The binder covered a surface of the Chitinophaga DUF2750 domain-containing protein made up of largely hydrophobic strand residues, neighbouring loops that carry several acidic side chains, and a helical patch containing a tryptophan.

Target sequence: MNEHKVQSILKLSKEERYGYFVDKIVDFEKVWGLNNDGWAILGDQENSTVMPFWPEEHFAERCISEEWKGYKPQAISLQDFLDKWLPGMEKDNRLVAVFYFPELKENIIISPQELKSAIQEGQKEYL

Starting minibinder (65 residues): MNLYPVLYEYISPKASEEEIEEAKEKLRKRAKELGYEDADNIEFEIEPFSFNGDDDKNKMIFVLR

Predicted complex (target, then binder):
Amino acid sequence: MNEHKVQSILKLSKEERYGYFVDKIVDFEKVWGLNNDGWAILGDQENSTVMPFWPEEHFAERCISEEWKGYKPQAISLQDFLDKWLPGMEKDNRLVAVFYFPELKENIIISPQELKSAIQEGQKEYL
Amino acid sequence: MNLYPVLYEYISPKASEEEIEEAKEKLRKRAKELGYEDADNIEFEIEPFSFNGDDDKNKMIFVLR
Repeated sequence: MNEHKVQSILKLSKEERYGYFVDKIVDFEKVWGLNNDGWAILGDQENSTVMPFWPEEHFAERCISEEWKGYKPQAISLQDFLDKWLPGMEKDNRLVAVFYFPELKENIIISPQELKSAIQEGQKEYL
Repeated sequence: MNLYPVLYEYISPKASEEEIEEAKEKLRKRAKELGYEDADNIEFEIEPFSFNGDDDKNKMIFVLR
């Protein structure tokens, strides 16, 4: 059922997936991560720590890997995301993986401040 | 850019040497369960990490790379 939606998203450009993410979290006023007594994190080739987030529960759940066995989707209010999470990650020099999929060769990686600005702009222009 | 899931374990920045070694052993055990054959030779990186900006949770993590 939801796999048809996932395959449609995977065919989108990075810009289209990014726009989808911002539009959905502004509309739903929540962001999804994966949690199991700690939040799921990713590494890059430079050993940086990157935090993944999804616009909807089923996208997060579908990305649970063997390393993330036992993790479950958990919502973060958009207000907390903007006021606490993004500033905290910026202070710690962490990046964000927006709408992460393991199948993609290039995922969207953005600074917390750039993402915060994009979300706030989307709030102004929400349809 | 290739991204991969990261194994980690929490540790207090004020952890004793005994608590540090206990955390490392937990992560080695988890690595062995996932099929890492050289788990005893894994080098750990300790990083400060704050998920939600909590000021009094100066969490450190051991990261398996």

All structures and binding changes were computed rather than measured, reflecting a prediction model's assessment of each variant's interface.

In the starting design, the first lead, the binder's N-terminal loop paired with the target backbone, Tyr4 with target Gly43 and Val6 with target Ile41. Binder Leu3 rested among target Leu42, Asp44, Tyr100 and Ile109. Further along the binder, Glu47 formed a salt bridge with target Arg94, while Phe49 and Phe51 covered the area around target Met51 and Trp85.

## Variant 1

Had Tyr4Asp+Val6Asp+Leu34His+Glu47Gln gone ahead, the starting design was predicted to be by far the better binder. The variant could not be placed reliably, so its contacts were unknown. The aspartates plausibly put negative charge near target Asp44 and the hydrophobic Ile41 and Leu42, while glutamine could not keep the salt bridge to target Arg94.

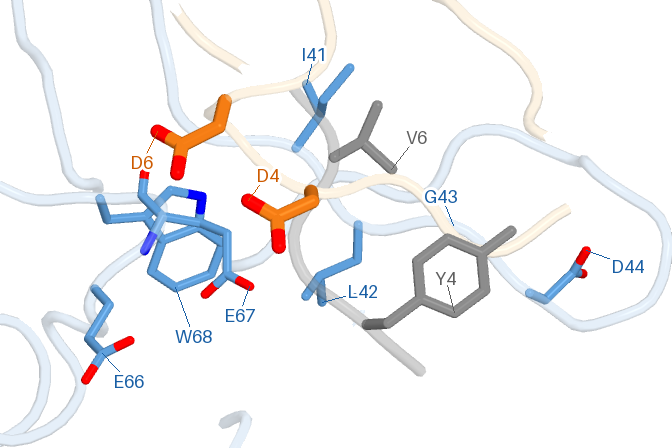
Tyr4Asp+Val6Asp laid onto the starting pose near target Ile41 to Asp44, with old side chains gray, new ones orange and target residues blue. Dashes in these pictures mark polar contacts in a single prediction; only those that persist from model to model count as bonds in the text.

## Variant 2

The predicted binding outcome for Met1Asn+Tyr10Phe+Ser50His+Phe51Ala, compared with the starting design, was a gain, and this variant became the current lead. Binder His50 kept serine's backbone hydrogen bond to target Asp92, added one through its side chain, and lay against target Gly88 and Lys91. Binder Ala51 gave up contact with target Trp39 but formed a backbone bond with target Trp85. A closer fit to the helix may have helped, although no substitution was isolated.

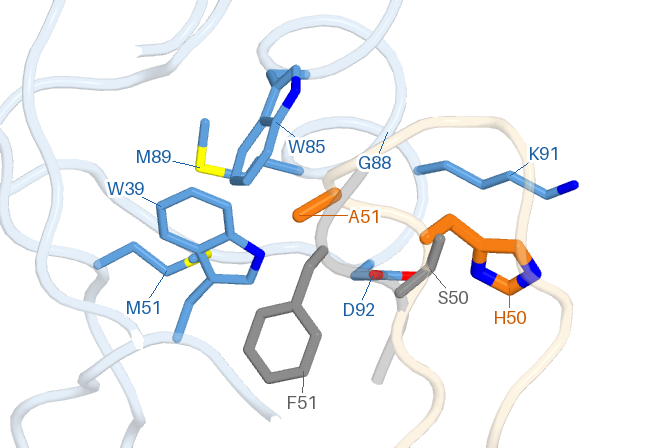
Phe51Ala+Ser50His with target Trp39, Met51, Trp85, Gly88, Lys91 and Asp92.

## Variant 3

With Pro5Tyr+Arg30Lys+Arg65Ala, binding was expected to decrease relative to the current lead. Binder Tyr5 reached target Leu42 and Ser65, but Lys30 lacked arginine's hydrogen bond to the target Glu66 backbone, and binder Leu7 left target Glu67. Losing proline's rigidity may also have loosened the loop.

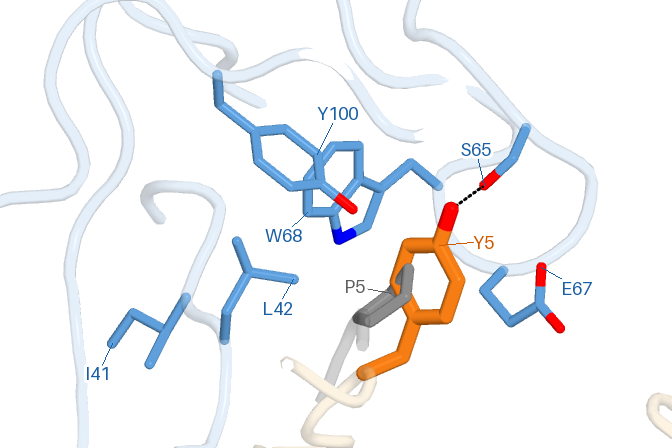
Pro5Tyr with target Leu42, Ser65, Glu67 and Trp68.

## Variant 4

Set against Val6Trp+Tyr8Leu+Phe10Arg+His50Ala, the current lead was predicted to remain the better binder. Binder Trp6 extended to target Gly43, Asn47 and Thr49, and Arg10 replaced Tyr8 in bonding to the target Trp39 backbone. However, binder Ala50 only grazed target Asp92, and Ala51 lost its backbone bond to target Trp85. These losses at the helix may have outweighed the added packing.

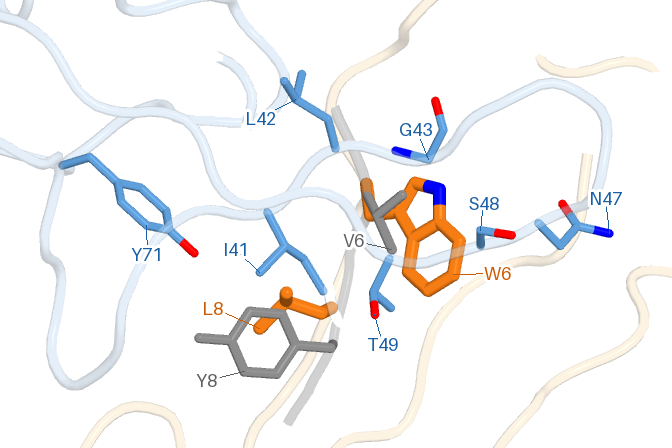
Val6Trp+Tyr8Leu with target Ile41, Leu42, Gly43, Asn47 and Thr49.

## Variant 5

The computed outcome for Asn1Val+Val6Tyr+Phe10Tyr, relative to the current lead, was a loss of binding. Binder Val1 met target Asp44, Tyr6 added contact with target Gly43 and Thr49, and Tyr10 bonded to the target Trp39 backbone. These additions did not explain the loss, although an aromatic residue at position 6 again accompanied one.

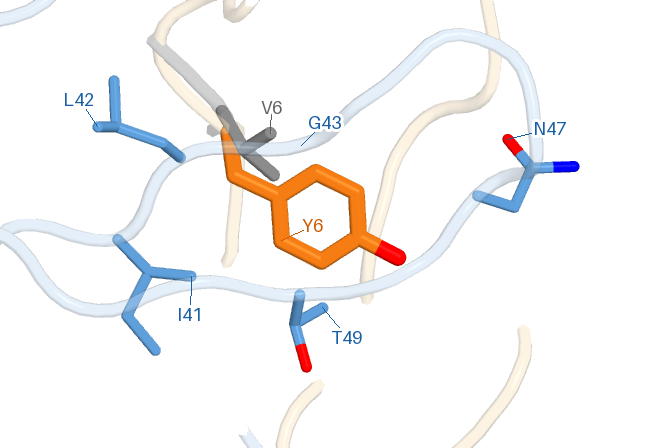
Val6Tyr with target Ile41, Leu42, Gly43 and Thr49.

## Variant 6

Once Asn1Tyr+Glu47Arg was introduced, binding was expected to stay level with the current lead, which was retained. Binder residue 1 remained peripheral. Binder Arg47 exchanged the salt bridge to target Arg94 and the hydrogen bond to target Thr49 for a bond to the target Asn47 backbone, suggesting that the ion pair was replaceable.

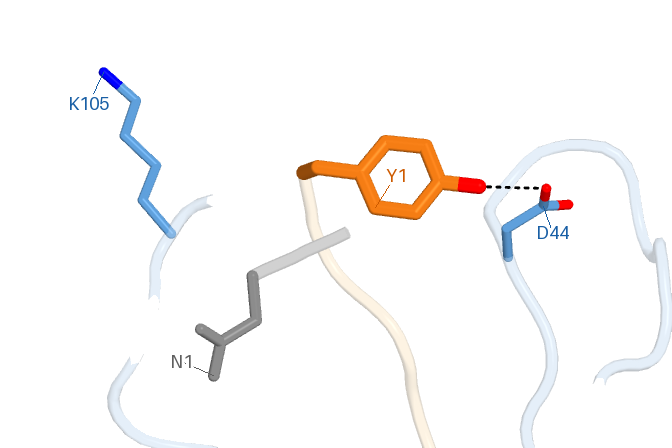
Asn1Tyr near target Asp44 and Lys105, with the old binder laid onto the new pose.

## Variant 7

Tyr8Val was predicted to outperform the current lead by a large margin and was carried forward. Valine lost tyrosine's packing and hydrogen bond with target Trp39 but stayed on target Ile41. Binder Phe10 now reached both residues, and binder Phe49 also met Trp39. A small, β-branched side chain suits a strand and may have let its neighbours settle onto this hydrophobic patch.

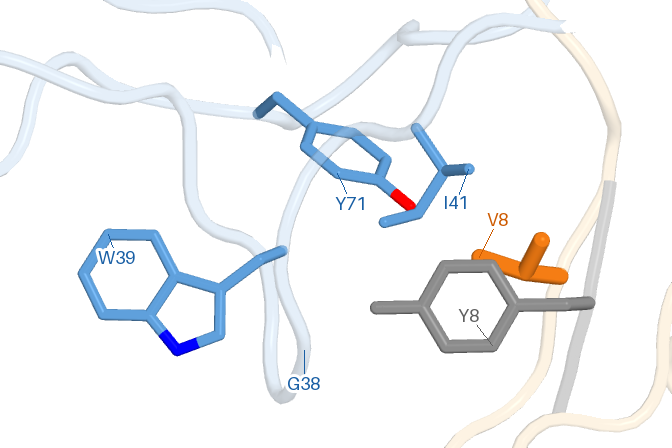
Tyr8Val with target Gly38, Trp39, Ile41 and Tyr71.

## Variant 8

The modelled outcome for Asn52Gly, compared with the current lead, was essentially unchanged binding, and the variant was not kept. Asparagine had rested on target Trp85, whereas glycine only skimmed it and target Lys84. Binder Ala51 also lost its backbone bond to Trp85, so neither interaction appeared essential.

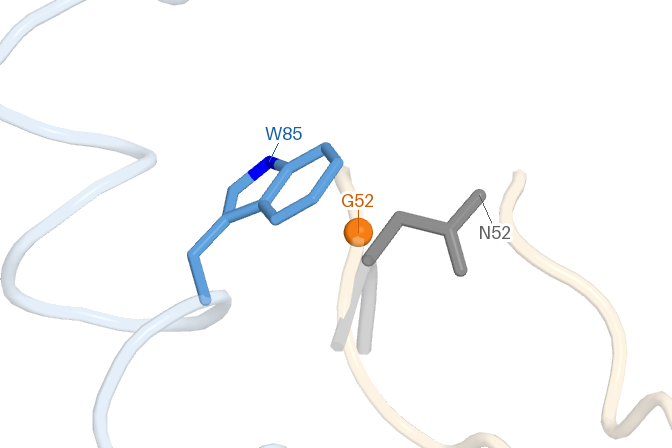
Asn52Gly beside target Trp85.

## Variant 9

With Asn52Gly+Gly53Gln+Leu64Lys, binding was expected to increase, and this variant became the current lead. Binder Gln53 packed against target Lys84, which glycine had hardly reached. Binder Lys64, unlike leucine, contacted target Asn47, as did the backbone of binder Arg65. Because Asn52Gly alone had been neutral, the gain probably involved one or both of the longer polar side chains.

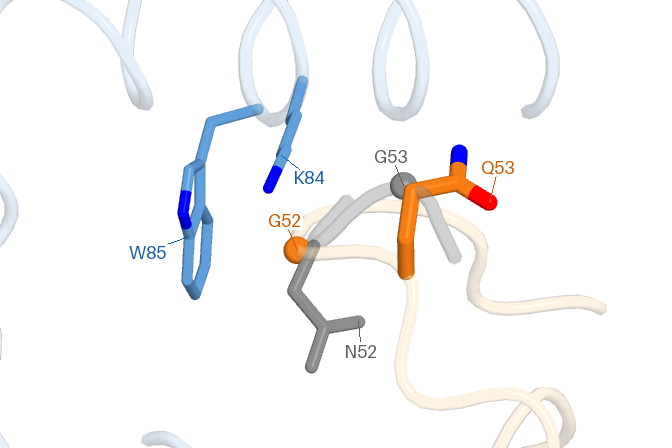
Asn52Gly+Gly53Gln with target Lys84 and Trp85.

## Variant 10

Had Tyr36Ala+Ala51Met+Gln53Glu+Phe62Ile gone ahead, predicted binding would have fallen below that of the current lead. Binder Met51 and Ile62 kept their predecessors' target partners, Trp85 and Thr49, while Glu53 traded packing on target Lys84 for a backbone bond to target Lys91. Binder Ala36 lost a marginal contact with target Glu67. The binder also lost Met60's packing on target Thr49 and Arg94 and Arg65's bond to target Asn47, so the cost may have been spread widely.

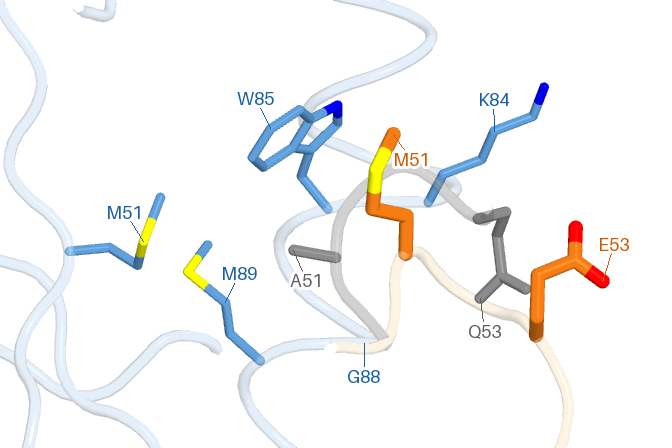
Ala51Met+Gln53Glu with target Met51, Lys84, Trp85 and Gly88.

## Variant 11

The predicted binding outcome for Leu3Phe+Leu7Glu+His50Phe+Phe62Tyr, against the current lead, was a loss. Binder Phe3 occupied much the same site as leucine, and Tyr62 added a bond to the target Asn47 backbone. Binder Phe50 preserved histidine's packing but not its side-chain hydrogen bond to target Asp92, and Glu7 placed a like charge against target Glu67. Either of the last two changes could have contributed.

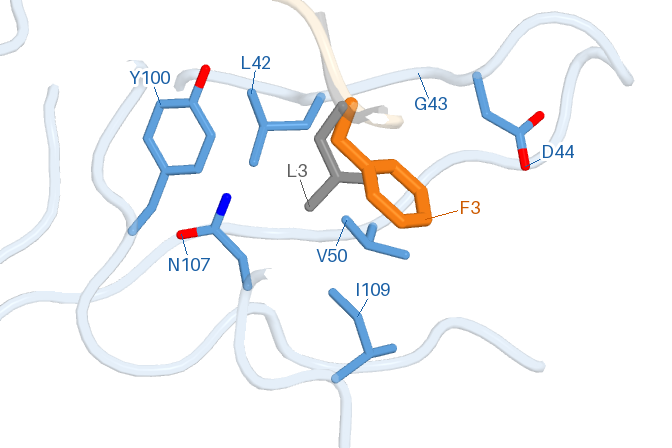
Leu3Phe with target Leu42, Asp44, Val50, Tyr100 and Ile109.

## Variant 12

Once Tyr4Arg+Glu45Gly was introduced, binding was expected to rise above that of the current lead, and both substitutions were kept. Binder Arg4 retained backbone pairing with target Gly43 but shed tyrosine's other contacts, and residue 45 had no stable contact before or after. Binder Leu3 gained packing on target Val50 and a backbone bond to target Tyr100, while Tyr36 bonded to target Glu67. Both substitutions made the binder less negative, which may have suited the acidic target loops.

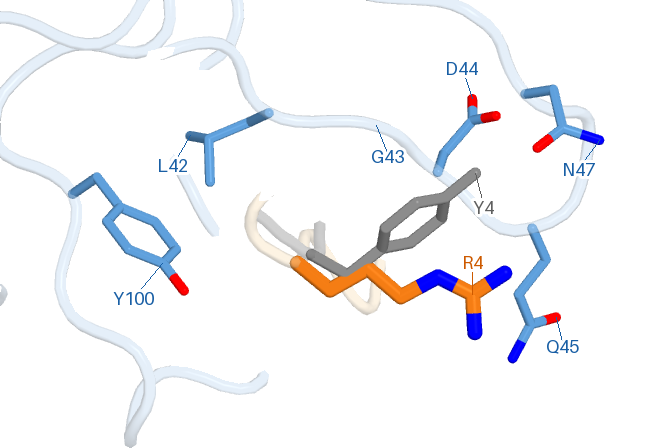
Tyr4Arg with target Gly43, Asp44, Asn47 and Tyr100.

## Variant 13

Ala51Val was predicted to match the current lead as a binder and was not adopted. Valine lay on target Trp85 as alanine had, while binder His50 lost contact with target Lys91. The extra bulk found no new partner.

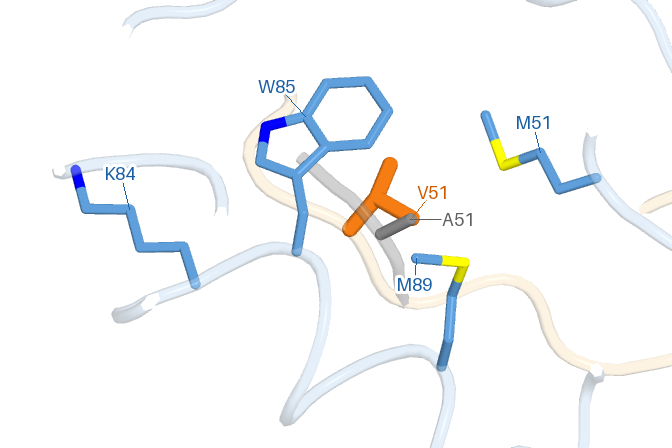
Ala51Val with target Met51, Lys84, Trp85 and Met89.

## Variant 14

For Leu3Met+Arg4Gln+Val8Met+Ala51Val, the computed outcome was weaker binding than that of the current lead. Binder Met3 lost leucine's packing on target Tyr100 and Asn107, and Gln4 kept the backbone pairing but removed a positive charge. Binder Met8 stayed on target Ile41, while Phe10 left target Trp39 and Ile41. Since Ala51Val alone had been neutral, the cause more likely lay among the other three.

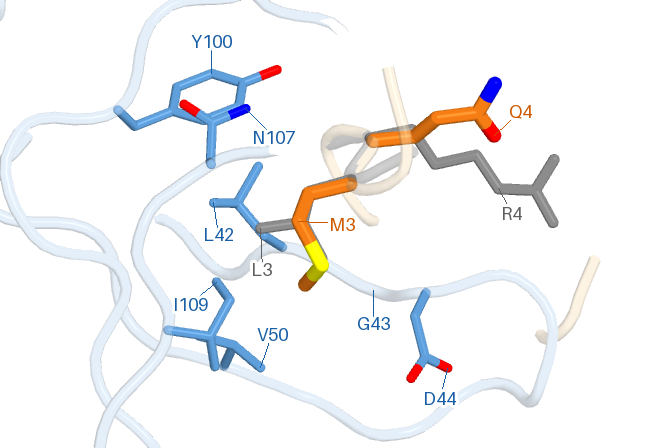
Leu3Met+Arg4Gln with target Leu42, Gly43, Tyr100, Asn107 and Ile109.

## Variant 15

With Phe49Ala+Lys64Arg, binding was expected to stay level, and the current lead stood. Binder Ala49 gave up the ring's packing on target Trp39, Ile41, Met51 and Arg94, while Arg64 kept lysine's contact with target Asn47. New interactions, including a backbone bond from binder Gly52 to target Trp39, may have compensated.

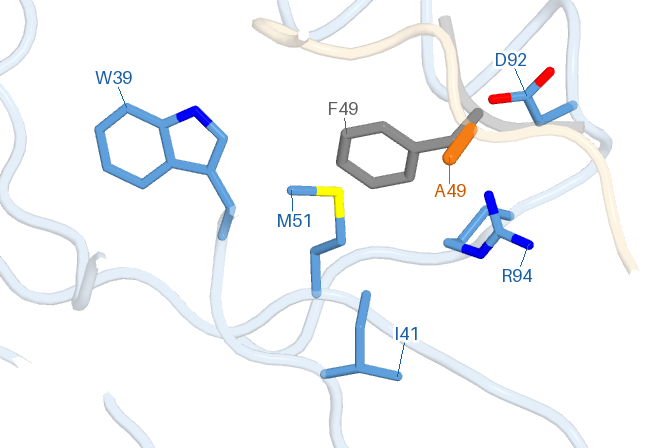
Phe49Ala with target Trp39, Ile41, Met51, Asp92 and Arg94.

## Variant 16

Had Val6Ile gone ahead, predicted binding would have matched that of the current lead, which was retained. Isoleucine preserved the backbone bond to target Ile41 and the packing on target Ile41 and Leu42, and also touched target Gly43. The site apparently accepted a slightly larger β-branched residue without benefit.

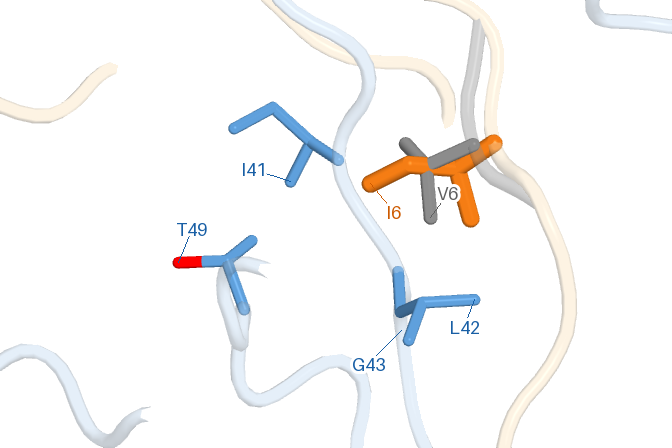
Val6Ile with target Ile41, Leu42, Gly43 and Thr49.

## Variant 17

The modelled binding outcome for Phe49Ser was neutral, leaving the current lead in place. Serine abandoned the hydrophobic patch and only brushed target Asp92 and Arg94, while binder Gly52 again bonded to target Trp39. This single substitution indicated that binder Phe49 was dispensable despite its broad contact.

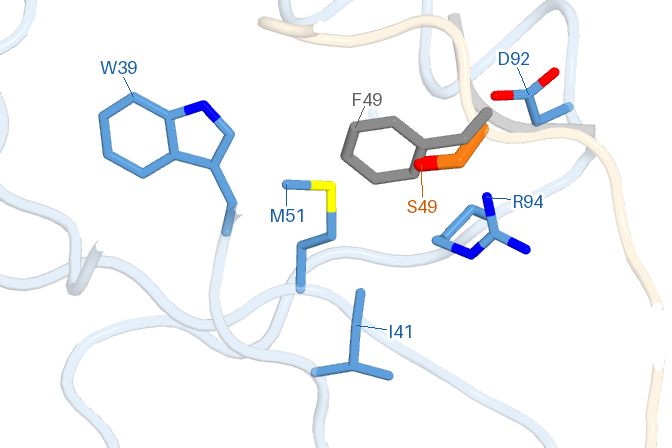
Phe49Ser with target Trp39, Ile41, Met51, Asp92 and Arg94.

## Variant 18

Once Val8Leu+Tyr36Met+Lys64Gln was introduced, binding was expected to decrease relative to the current lead. Binder Leu8 and Gln64 remained on target Ile41 and Asn47, respectively, but Met36 lost the hydrogen bond to target Glu67 and Phe10 slipped off target Ile41. Added bulk at position 8, the missing bond and the lost positive charge were all possible causes.

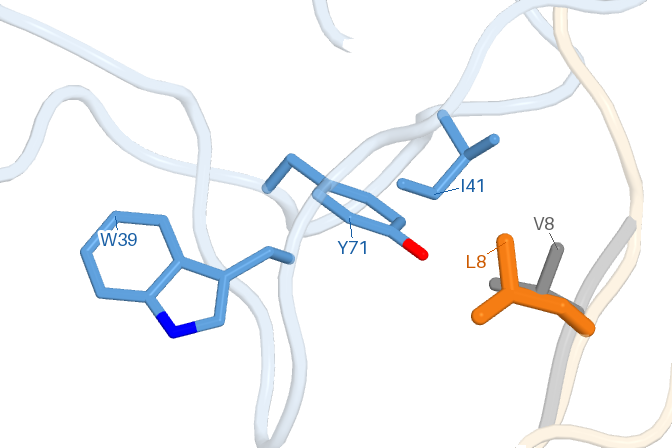
Val8Leu with target Trp39, Ile41 and Tyr71.

## Variant 19

Val6Thr+Phe49Met was predicted to bind about as well as the current lead and was not kept. Binder Thr6, similar in shape to valine, retained its contacts and added a hydrogen bond to the target Gly43 backbone. Binder Met49 still covered target Ile41 and Met51. Binder Phe10 left target Trp39 and Ile41 without evident net cost, which cautioned against explaining the position 8 results by those contacts alone.

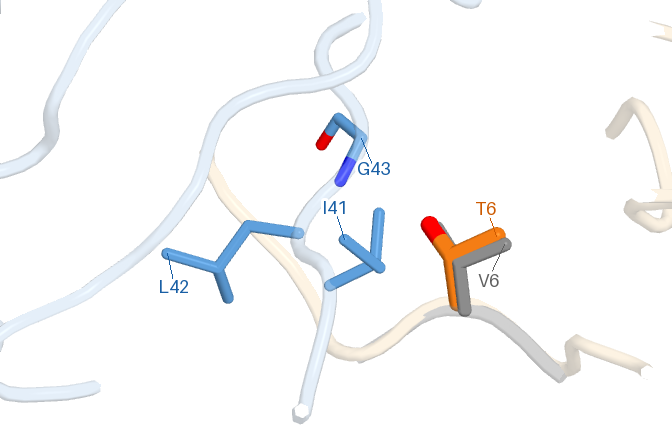
Val6Thr with target Ile41, Leu42 and Gly43.

## Overall design

Variant 12 was the best design, with predicted binding far better than at the start. It carried Met1Asn+Tyr4Arg+Tyr8Val+Tyr10Phe+Glu45Gly+Ser50His+Phe51Ala+Asn52Gly+Gly53Gln+Leu64Lys.

Final sequence: NNLRPVLVEFISPKASEEEIEEAKEKLRKRAKELGYEDADNIEFGIEPFHAGQDDDKNKMIFVKR

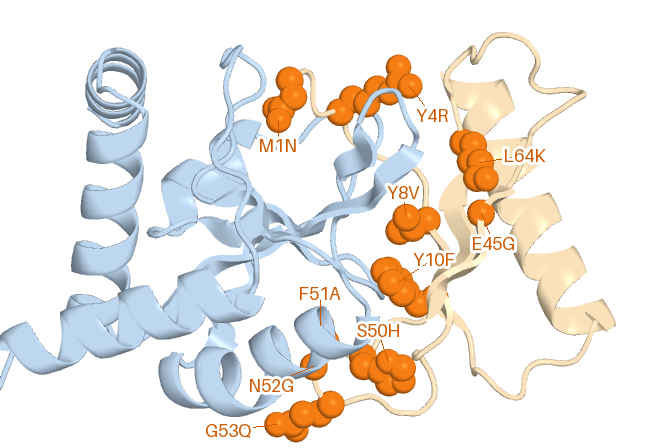
The final complex, with the target pale blue, the binder pale orange and side chains that differ from the start as orange spheres.

The predictions favored a binder whose N-terminal loop paired with the backbone of target Ile41 and Gly43, with binder Leu3 seated among target Leu42, Val50, Tyr100 and Ile109. Small β-branched side chains suited the area around target Ile41: valine, isoleucine or threonine at binder position 6, and especially valine at 8, the only gain traced to a single substitution. At the target helix, the favored combination was histidine at binder position 50, able to pack and to hydrogen bond with target Asp92, beside alanine or valine at 51. Binder Arg4 and Lys64 accompanied gains but were never tested alone, while positions 47 and 49 tolerated very different side chains.

The predictions argued against acidic residues at binder positions 4, 6 and 7, aromatics at 6, side chains larger than valine at 8, and replacement of binder His50. Apart from tyrosine at position 8, each of these cautions rested on variants with several substitutions.